Scientist: The target is prolyl 4-hydroxylase from Comamonadaceae: MVEALRARVAGLDWADIAAQLDAEGCAVLSGLLDAAQVRALAALCGQPGLWPGWVAALQAALYARLVPVANAWGARLARPVRHPAALVRGGDPRPHCLRTGDDLPLQHGSEEAQAFPLQLDILLSTPGEDFTGGAMVLTEQRPRMQSRPIVLPLRCSDIALFAVAERPHAGTRGDYTVRLRHGIARVRSGQRLGLALRLDKAV

The starting minibinder is: MLEKKIRKRAKKAKKKFPDHKIEVTVYDENVASIYVTRPDKSVQLQLIFDADGDLLLVLIIINGELEETNLTFEELGLDD

A model of the two together, with the target as the first chain:
Amino acid sequence: MVEALRARVAGLDWADIAAQLDAEGCAVLSGLLDAAQVRALAALCGQPGLWPGWVAALQAALYARLVPVANAWGARLARPVRHPAALVRGGDPRPHCLRTGDDLPLQHGSEEAQAFPLQLDILLSTPGEDFTGGAMVLTEQRPRMQSRPIVLPLRCSDIALFAVAERPHAGTRGDYTVRLRHGIARVRSGQRLGLALRLDKAV
Amino acid sequence: MLEKKIRKRAKKAKKKFPDHKIEVTVYDENVASIYVTRPDKSVQLQLIFDADGDLLLVLIIINGELEETNLTFEELGLDD
């Protein structure tokens, strides 16, 4: 299981993913989890601290691929922190179950230089069947401009990959800083189940 | 069509808030905004819509600082 998962992570088009992150601050990762893995995660969301070992392997594999992006962003923002090449122990996954009327308010991650600038969120339920509404939304704020929203088109098992605090953006006169927020829009019907997969060290 | 739906809603907003600046931005086929800005620019609402033209979020910006809210169309007086 772990070796097959590592192979699926390695098989993603990381050059394209890095380009999407540089352009939009986000990407959708598909095909990493099968239906049985999704059911296992969904079943464990009520039981914190019981995550299977392959979850840690997934965290570590994705982290290793994202370190070059994180380091390049730090350099472009004049924050030359080199993130560790490997994630020894990631933070515990954080489930979120959103019922009708619930949301996750827009939030902004840590701007500390050592903070990892990207997060993951796994959709564990099926849009249109298990819930309606509940879209994953980013907003980006460029200097002296209106906030720009981005809607991530997630299907069950997809993993949202997104910037959480600040990222560089290429401008005509060099890089400028873009501030990111992320959240989940109001669930209009049903229940939306998701799992935040952390790329920062365990506390 | 998303743009047509959103521009129709913007016209209703202009009727209810004739002194406010109303702007429509369609970013792609999946998301659009209506911005409603007070004449003194101290307060701006950003209404964010999905591909179906359903309201996703309402953001309140006060003096350039975001104050997120979960207002509905009814609370804004923009319901159909």

Colleague: Every structure and outcome here is a prediction, not a measurement.

Scientist: What does I61Y do to the binder?

Colleague: It outperforms the start in silico and becomes the running best. Ile61, on the binder's fourth strand, has no stable target contact. Tyrosine rests against target Gln146 and hydrogen-bonds to Ser147, including its backbone. A longer side chain with a polar tip seems to suit this loop, even though binder Glu23 and Tyr35 give up hydrogen bonds there. Binder Gln44 gains one to Gln146.

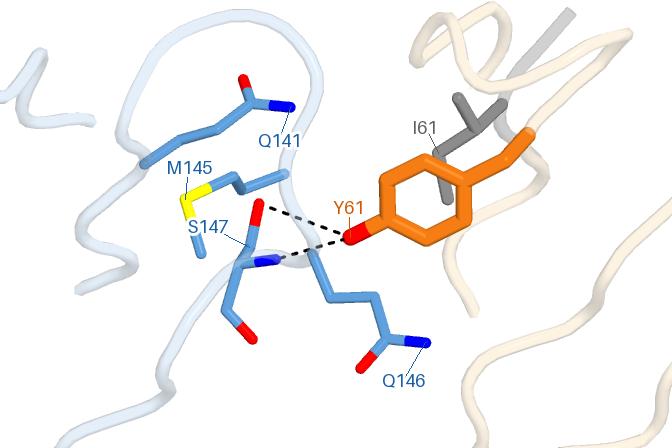
I61Y beside target Gln146 and Ser147, with the old side chain gray, the new one orange and target residues blue. Dashes in these pictures mark polar contacts in a single prediction; the description keeps to bonds found in a majority of the models.

Scientist: With Tyr61 in place, how does L59T/L66V fare?

Colleague: It is a predicted loss and is dropped. Binder Leu59, on strand four, grazes target Leu106, Thr139 and Ser147, and threonine loses those contacts. Binder Leu66, on strand five, lies against target Gln141 and Arg181, while valine only just reaches Gln141. Either shortening could be responsible.

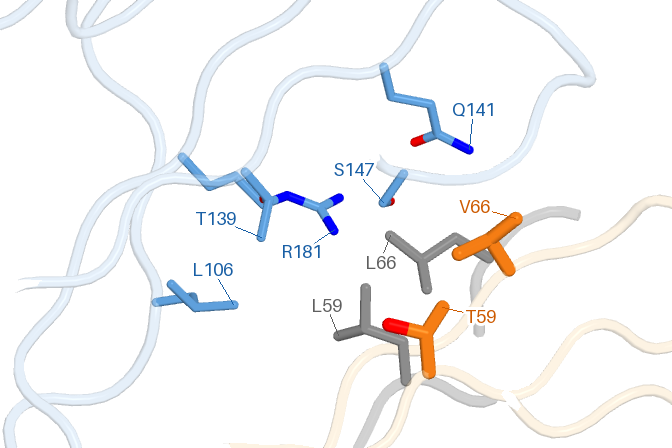
L59T/L66V with target Leu106, Thr139, Gln141, Ser147 and Arg181.

Scientist: And S33M/E65F/N70M?

Colleague: That candidate underperforms by a wide margin in silico. Binder Met33 sits more fully on target Pro149 than serine does, and position 65 stays out of contact. Met70 trades asparagine's light touch on target Pro105 for packing against Asp103 and Ala185 and a backbone hydrogen bond to Arg186. Elsewhere, hydrogen bonds to target Gln146 and Ser147 are lost or rearranged, and binder Asp54 leaves target Arg188. These mixed shifts don't explain so large a loss.

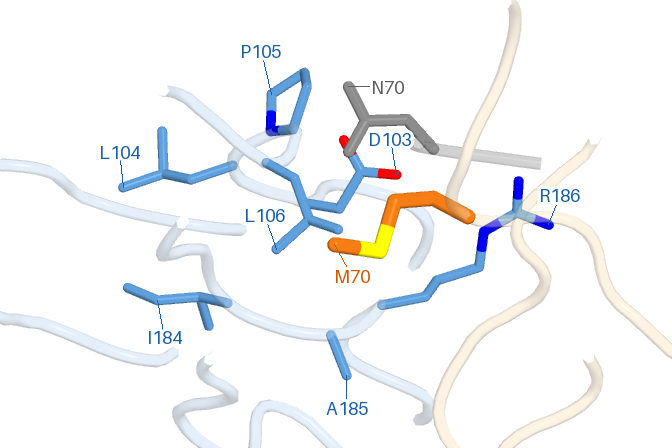
N70M near target Asp103, Pro105, Ala185 and Arg186, with the old binder overlaid on the new pose.

Scientist: What about L59Q/E65G/N70S?

Colleague: It is predicted to be about level with the running best, so it isn't kept. Binder Gln59 replaces leucine's faint contacts with a hydrogen bond to target Ser147. Ser70 loses the light touch on target Pro105, and position 65 remains unengaged. A polar side chain appears tolerable at 59, at least in this combination.

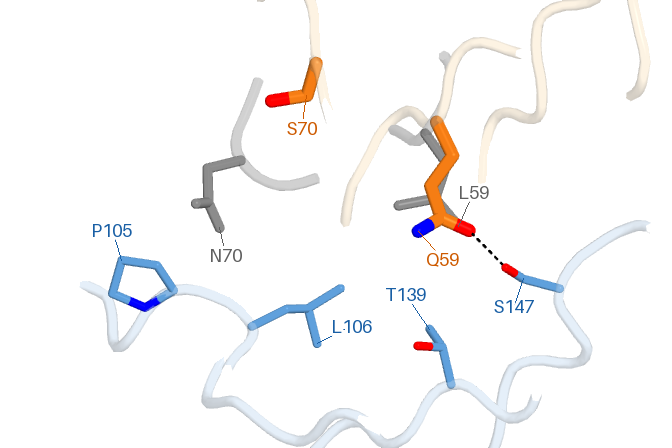
L59Q/N70S with target Pro105, Leu106, Thr139 and Ser147.

Scientist: How does Y35S/L56F compare?

Colleague: It roughly ties in silico, and the running best stands. On strand two, binder Ser35 hydrogen-bonds to target Gln146 where tyrosine leans against it. On strand four, Phe56 keeps leucine's contacts with target Val137 and Ala185 and adds Val151. The ring fits this nonpolar patch, but the pair brings no net benefit.

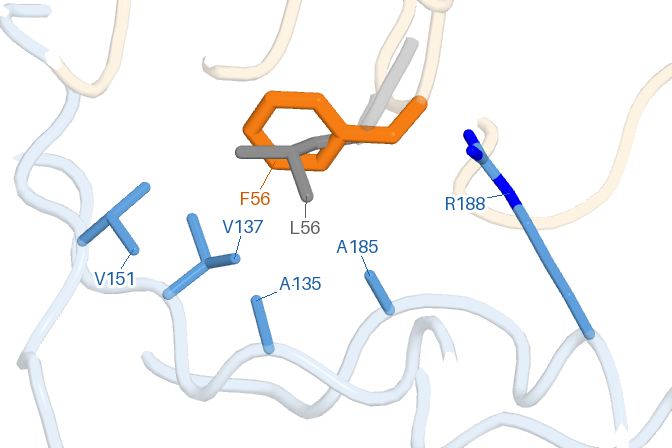
L56F with target Val137, Val151 and Ala185.

Scientist: What happens with E65M alone?

Colleague: There is no appreciable predicted difference, so it is left out. Neither glutamate nor methionine at this fifth-strand position holds a contact with the target, which probably explains the indifference.

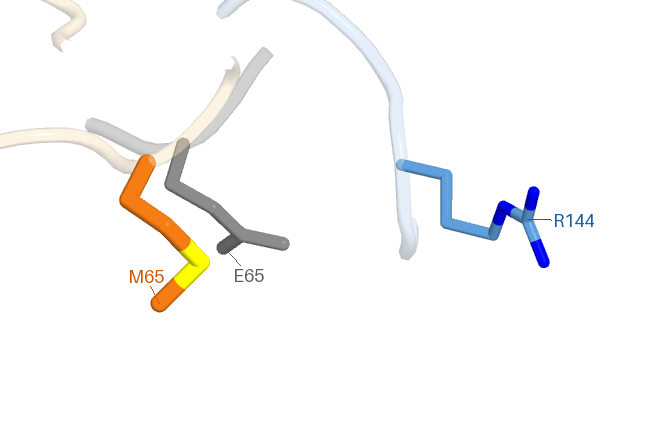
E65M with target Arg144.

Scientist: And Q44A/L66T/T72Y?

Colleague: It comes out about even in silico and isn't adopted. Ala44, on the binder's third strand, loses glutamine's hydrogen bond to target Gln146. Thr66 exchanges packing against target Gln141 and Arg181 for a hydrogen bond to Gln141. Binder loop position 72 meets target Arg186 with either side chain. The Gln44 bond looks dispensable, unless the other changes compensate.

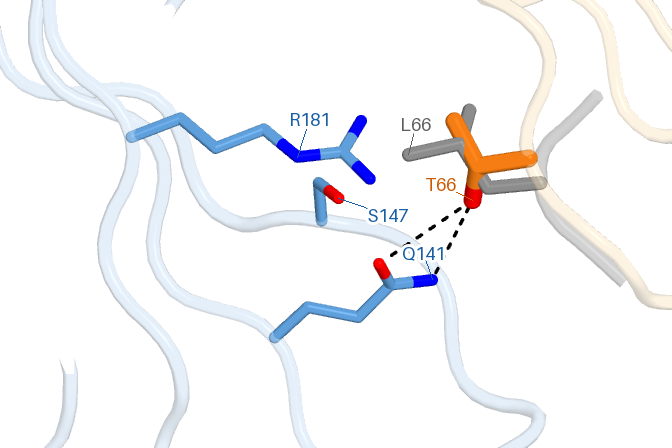
L66T with target Gln141, Ser147 and Arg181.

Scientist: What comes of V31M/L59Y/E65Q?

Colleague: A large predicted loss. In the running best, binder Val31 on strand two sits against target Pro149 and Val151, Leu59 skims the target, and Glu65 is unengaged. The candidate cannot be placed reliably on the target, so its contacts are unknown. Extra bulk at 31 or 59 may crowd the interface, but neither change is isolated.

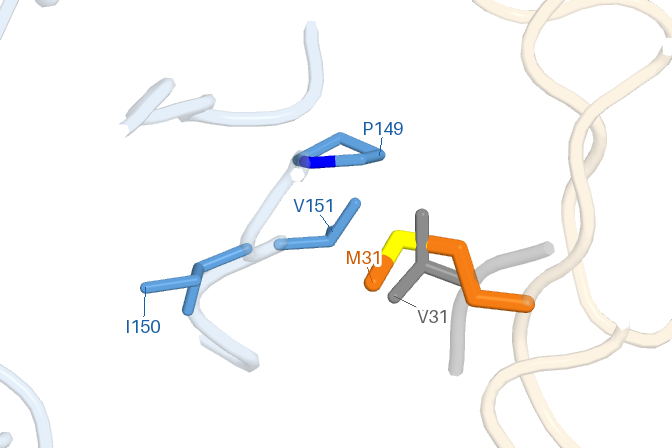
V31M with target Pro149, Ile150 and Val151.

Scientist: What does L59S do by itself?

Colleague: It underperforms the running best in silico. Serine retains only a slight contact with target Leu106, losing Thr139 and Ser147. Nearby, binder Tyr61 loses its packing against target Gln146 and its bond to the Ser147 backbone, while binder Glu23 and Tyr35 recover their original hydrogen bonds. Leu59 may therefore help position Tyr61. A medium-length side chain seems preferable, which fits the tie with glutamine and the losses involving threonine and tyrosine, though those come with other changes.

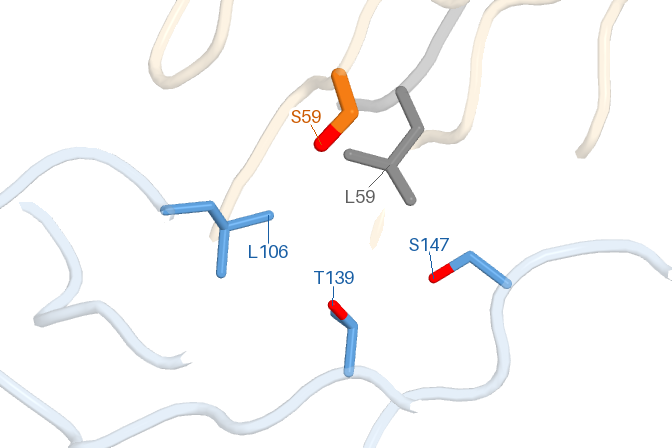
L59S with target Leu106, Thr139 and Ser147.

Scientist: How about Y27I/N30F/N70R?

Colleague: The prediction is essentially unchanged, and none is carried forward. Ile27, on the binder's first strand, keeps tyrosine's contact with target Pro149 but loses Arg148. In the adjoining loop, Phe30 covers target Val151 and Pro153, where asparagine only brushes Val151. Arg70 swaps the touch on target Pro105 for a salt bridge to Asp103. The added and lost contacts may offset each other.

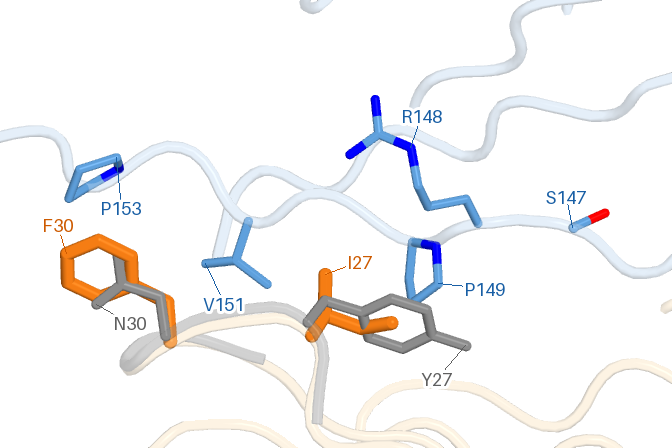
Y27I/N30F with target Arg148, Pro149, Val151 and Pro153.

Scientist: And V31T?

Colleague: It roughly matches the running best in silico without replacing it. Threonine, shaped much like valine, preserves contact with target Pro149 and Val151, adds Ile150 and hydrogen-bonds to the Val151 backbone. Binder Asn30 and Leu56 gain packing, while Asp54 parts from target Arg188. Either small, branched side chain seems to serve here.

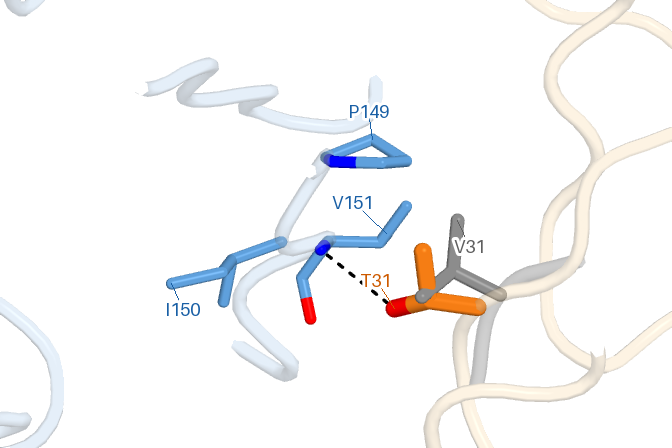
V31T with target Pro149, Ile150 and Val151.

Scientist: What is the result for L55F/T69D?

Colleague: A predicted gain, so both join Tyr61 in the running best. In a binder loop, Leu55 makes no lasting contact and Phe55 only grazes target Arg188. On strand five, neither Thr69 nor Asp69 steadily engages the target in this comparison. The contacts don't account for the gain.

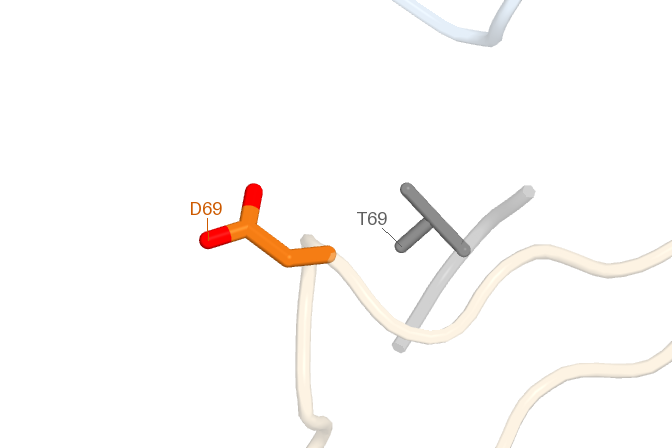
T69D with the old binder overlaid on the new pose and no target residue near enough to draw.

Scientist: On that background, what does L57V/L71M/T72S do?

Colleague: This candidate outperforms in silico and becomes the running best. Binder Leu71, in the loop after strand five, rests only on target Leu106. Methionine spreads across Asp103, Pro105, Leu106, Gly183, Ile184 and Ala185. Val57, on strand four, loosens leucine's hold on target Leu106 and Val137, while binder Leu56 picks up Val137. Ser72 brushes target Asp103, whereas Thr72 has no stable contact on this background. Methionine's flexible reach is a plausible cause, but the changes aren't tested separately.

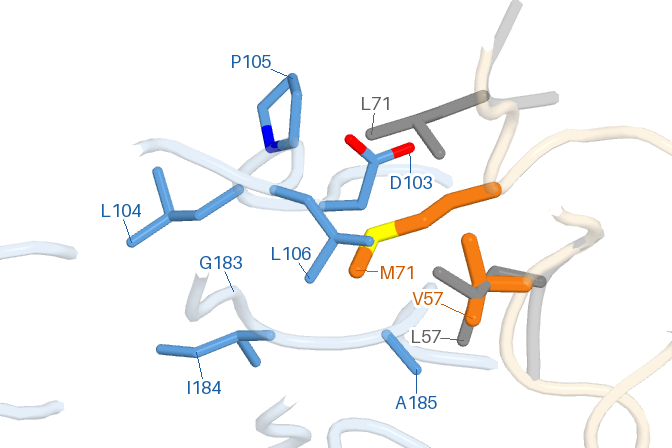
L57V/L71M with target Asp103, Pro105, Leu106, Gly183, Ile184 and Ala185, the old binder overlaid on the new pose.

Scientist: How does D54N fare?

Colleague: It is about neutral in silico, so Asp54 stays. This binder loop residue lies against target Arg188 and now also forms a salt bridge with it. Asparagine keeps the packing without the bridge, suggesting that the charge adds little.

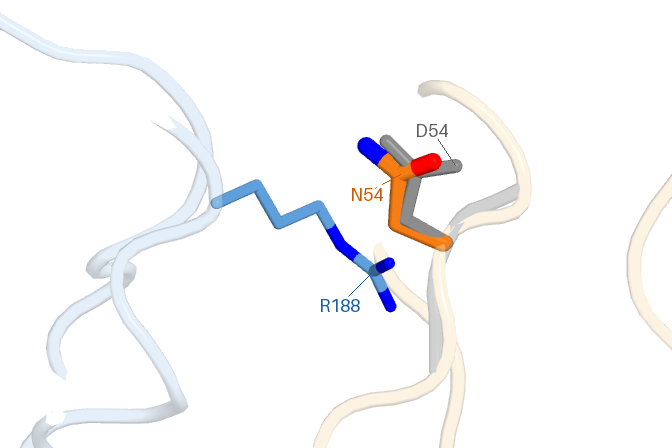
D54N with target Arg188.

Scientist: And E23T/N30Y/Y35F?

Colleague: Neither a gain nor a loss is predicted, and the running best holds. Binder position 23 is unengaged either way. Tyr30 settles onto target Val151 and Pro153, which asparagine merely skims. Phe35 meets target Gln146 as tyrosine does, so that hydroxyl appears unnecessary. Once again, a candidate with a ring at 30 adds contact without pulling ahead.

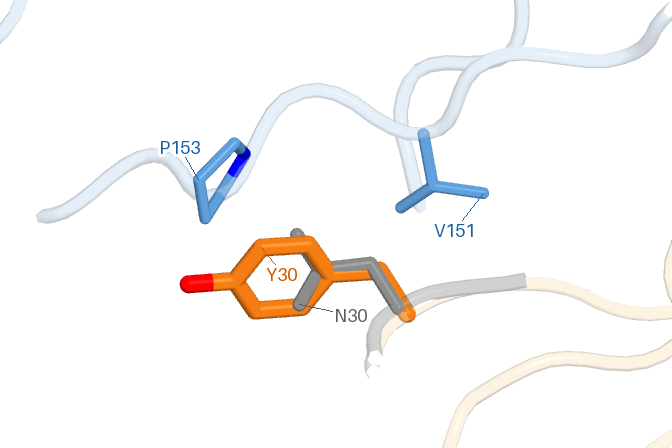
N30Y with target Val151 and Pro153.

Scientist: Which design is best overall?

Colleague: The one carrying L55F/L57V/I61Y/T69D/L71M/T72S. It far outperforms the start in silico, and its interface is predicted with confidence. Its sequence is: MLEKKIRKRAKKAKKKFPDHKIEVTVYDENVASIYVTRPDKSVQLQLIFDADGDFLVVLIYINGELEEDNMSFEELGLDD

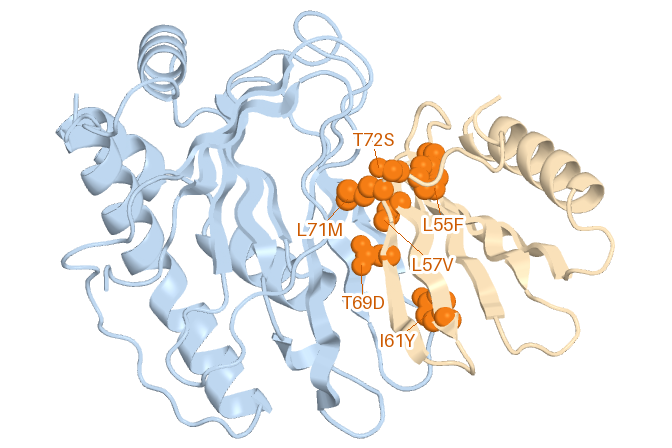
The final complex, with the target pale blue, the binder pale orange and side chains that differ from the start as orange spheres.

Scientist: So what does this target want from a binder?

Colleague: At the target's Gln146 and Ser147 loop, the predictions favor aromatic packing combined with hydrogen bonds. Binder Tyr61 supplies both and is the only gain traced to a single change. A ring at 35 and bonds from Gln44 and Gln46 accompany it. Along the target strand from Arg148 to Val151, they favor largely nonpolar cover from binder Tyr27, Ile48 and a small, branched residue at 31.

Around target Leu106, Val137 and Ala185, the favored side chains are hydrophobic, with leucine at binder position 56 and methionine at 71. In the final model, binder Asp69 also reaches Leu106, and Asp54, Asp69 and Glu74 pair with target Arg188, Arg181 and Arg186 respectively, although the charge at 54 seems optional.

The predictions argue against shortening binder Leu59 and against the bulkier combinations V31M/L59Y/E65Q and S33M/E65F/N70M. They show no clear reward for changing position 65 or adding rings at 30 or 56, so extra contact alone is a poor guide to predicted binding.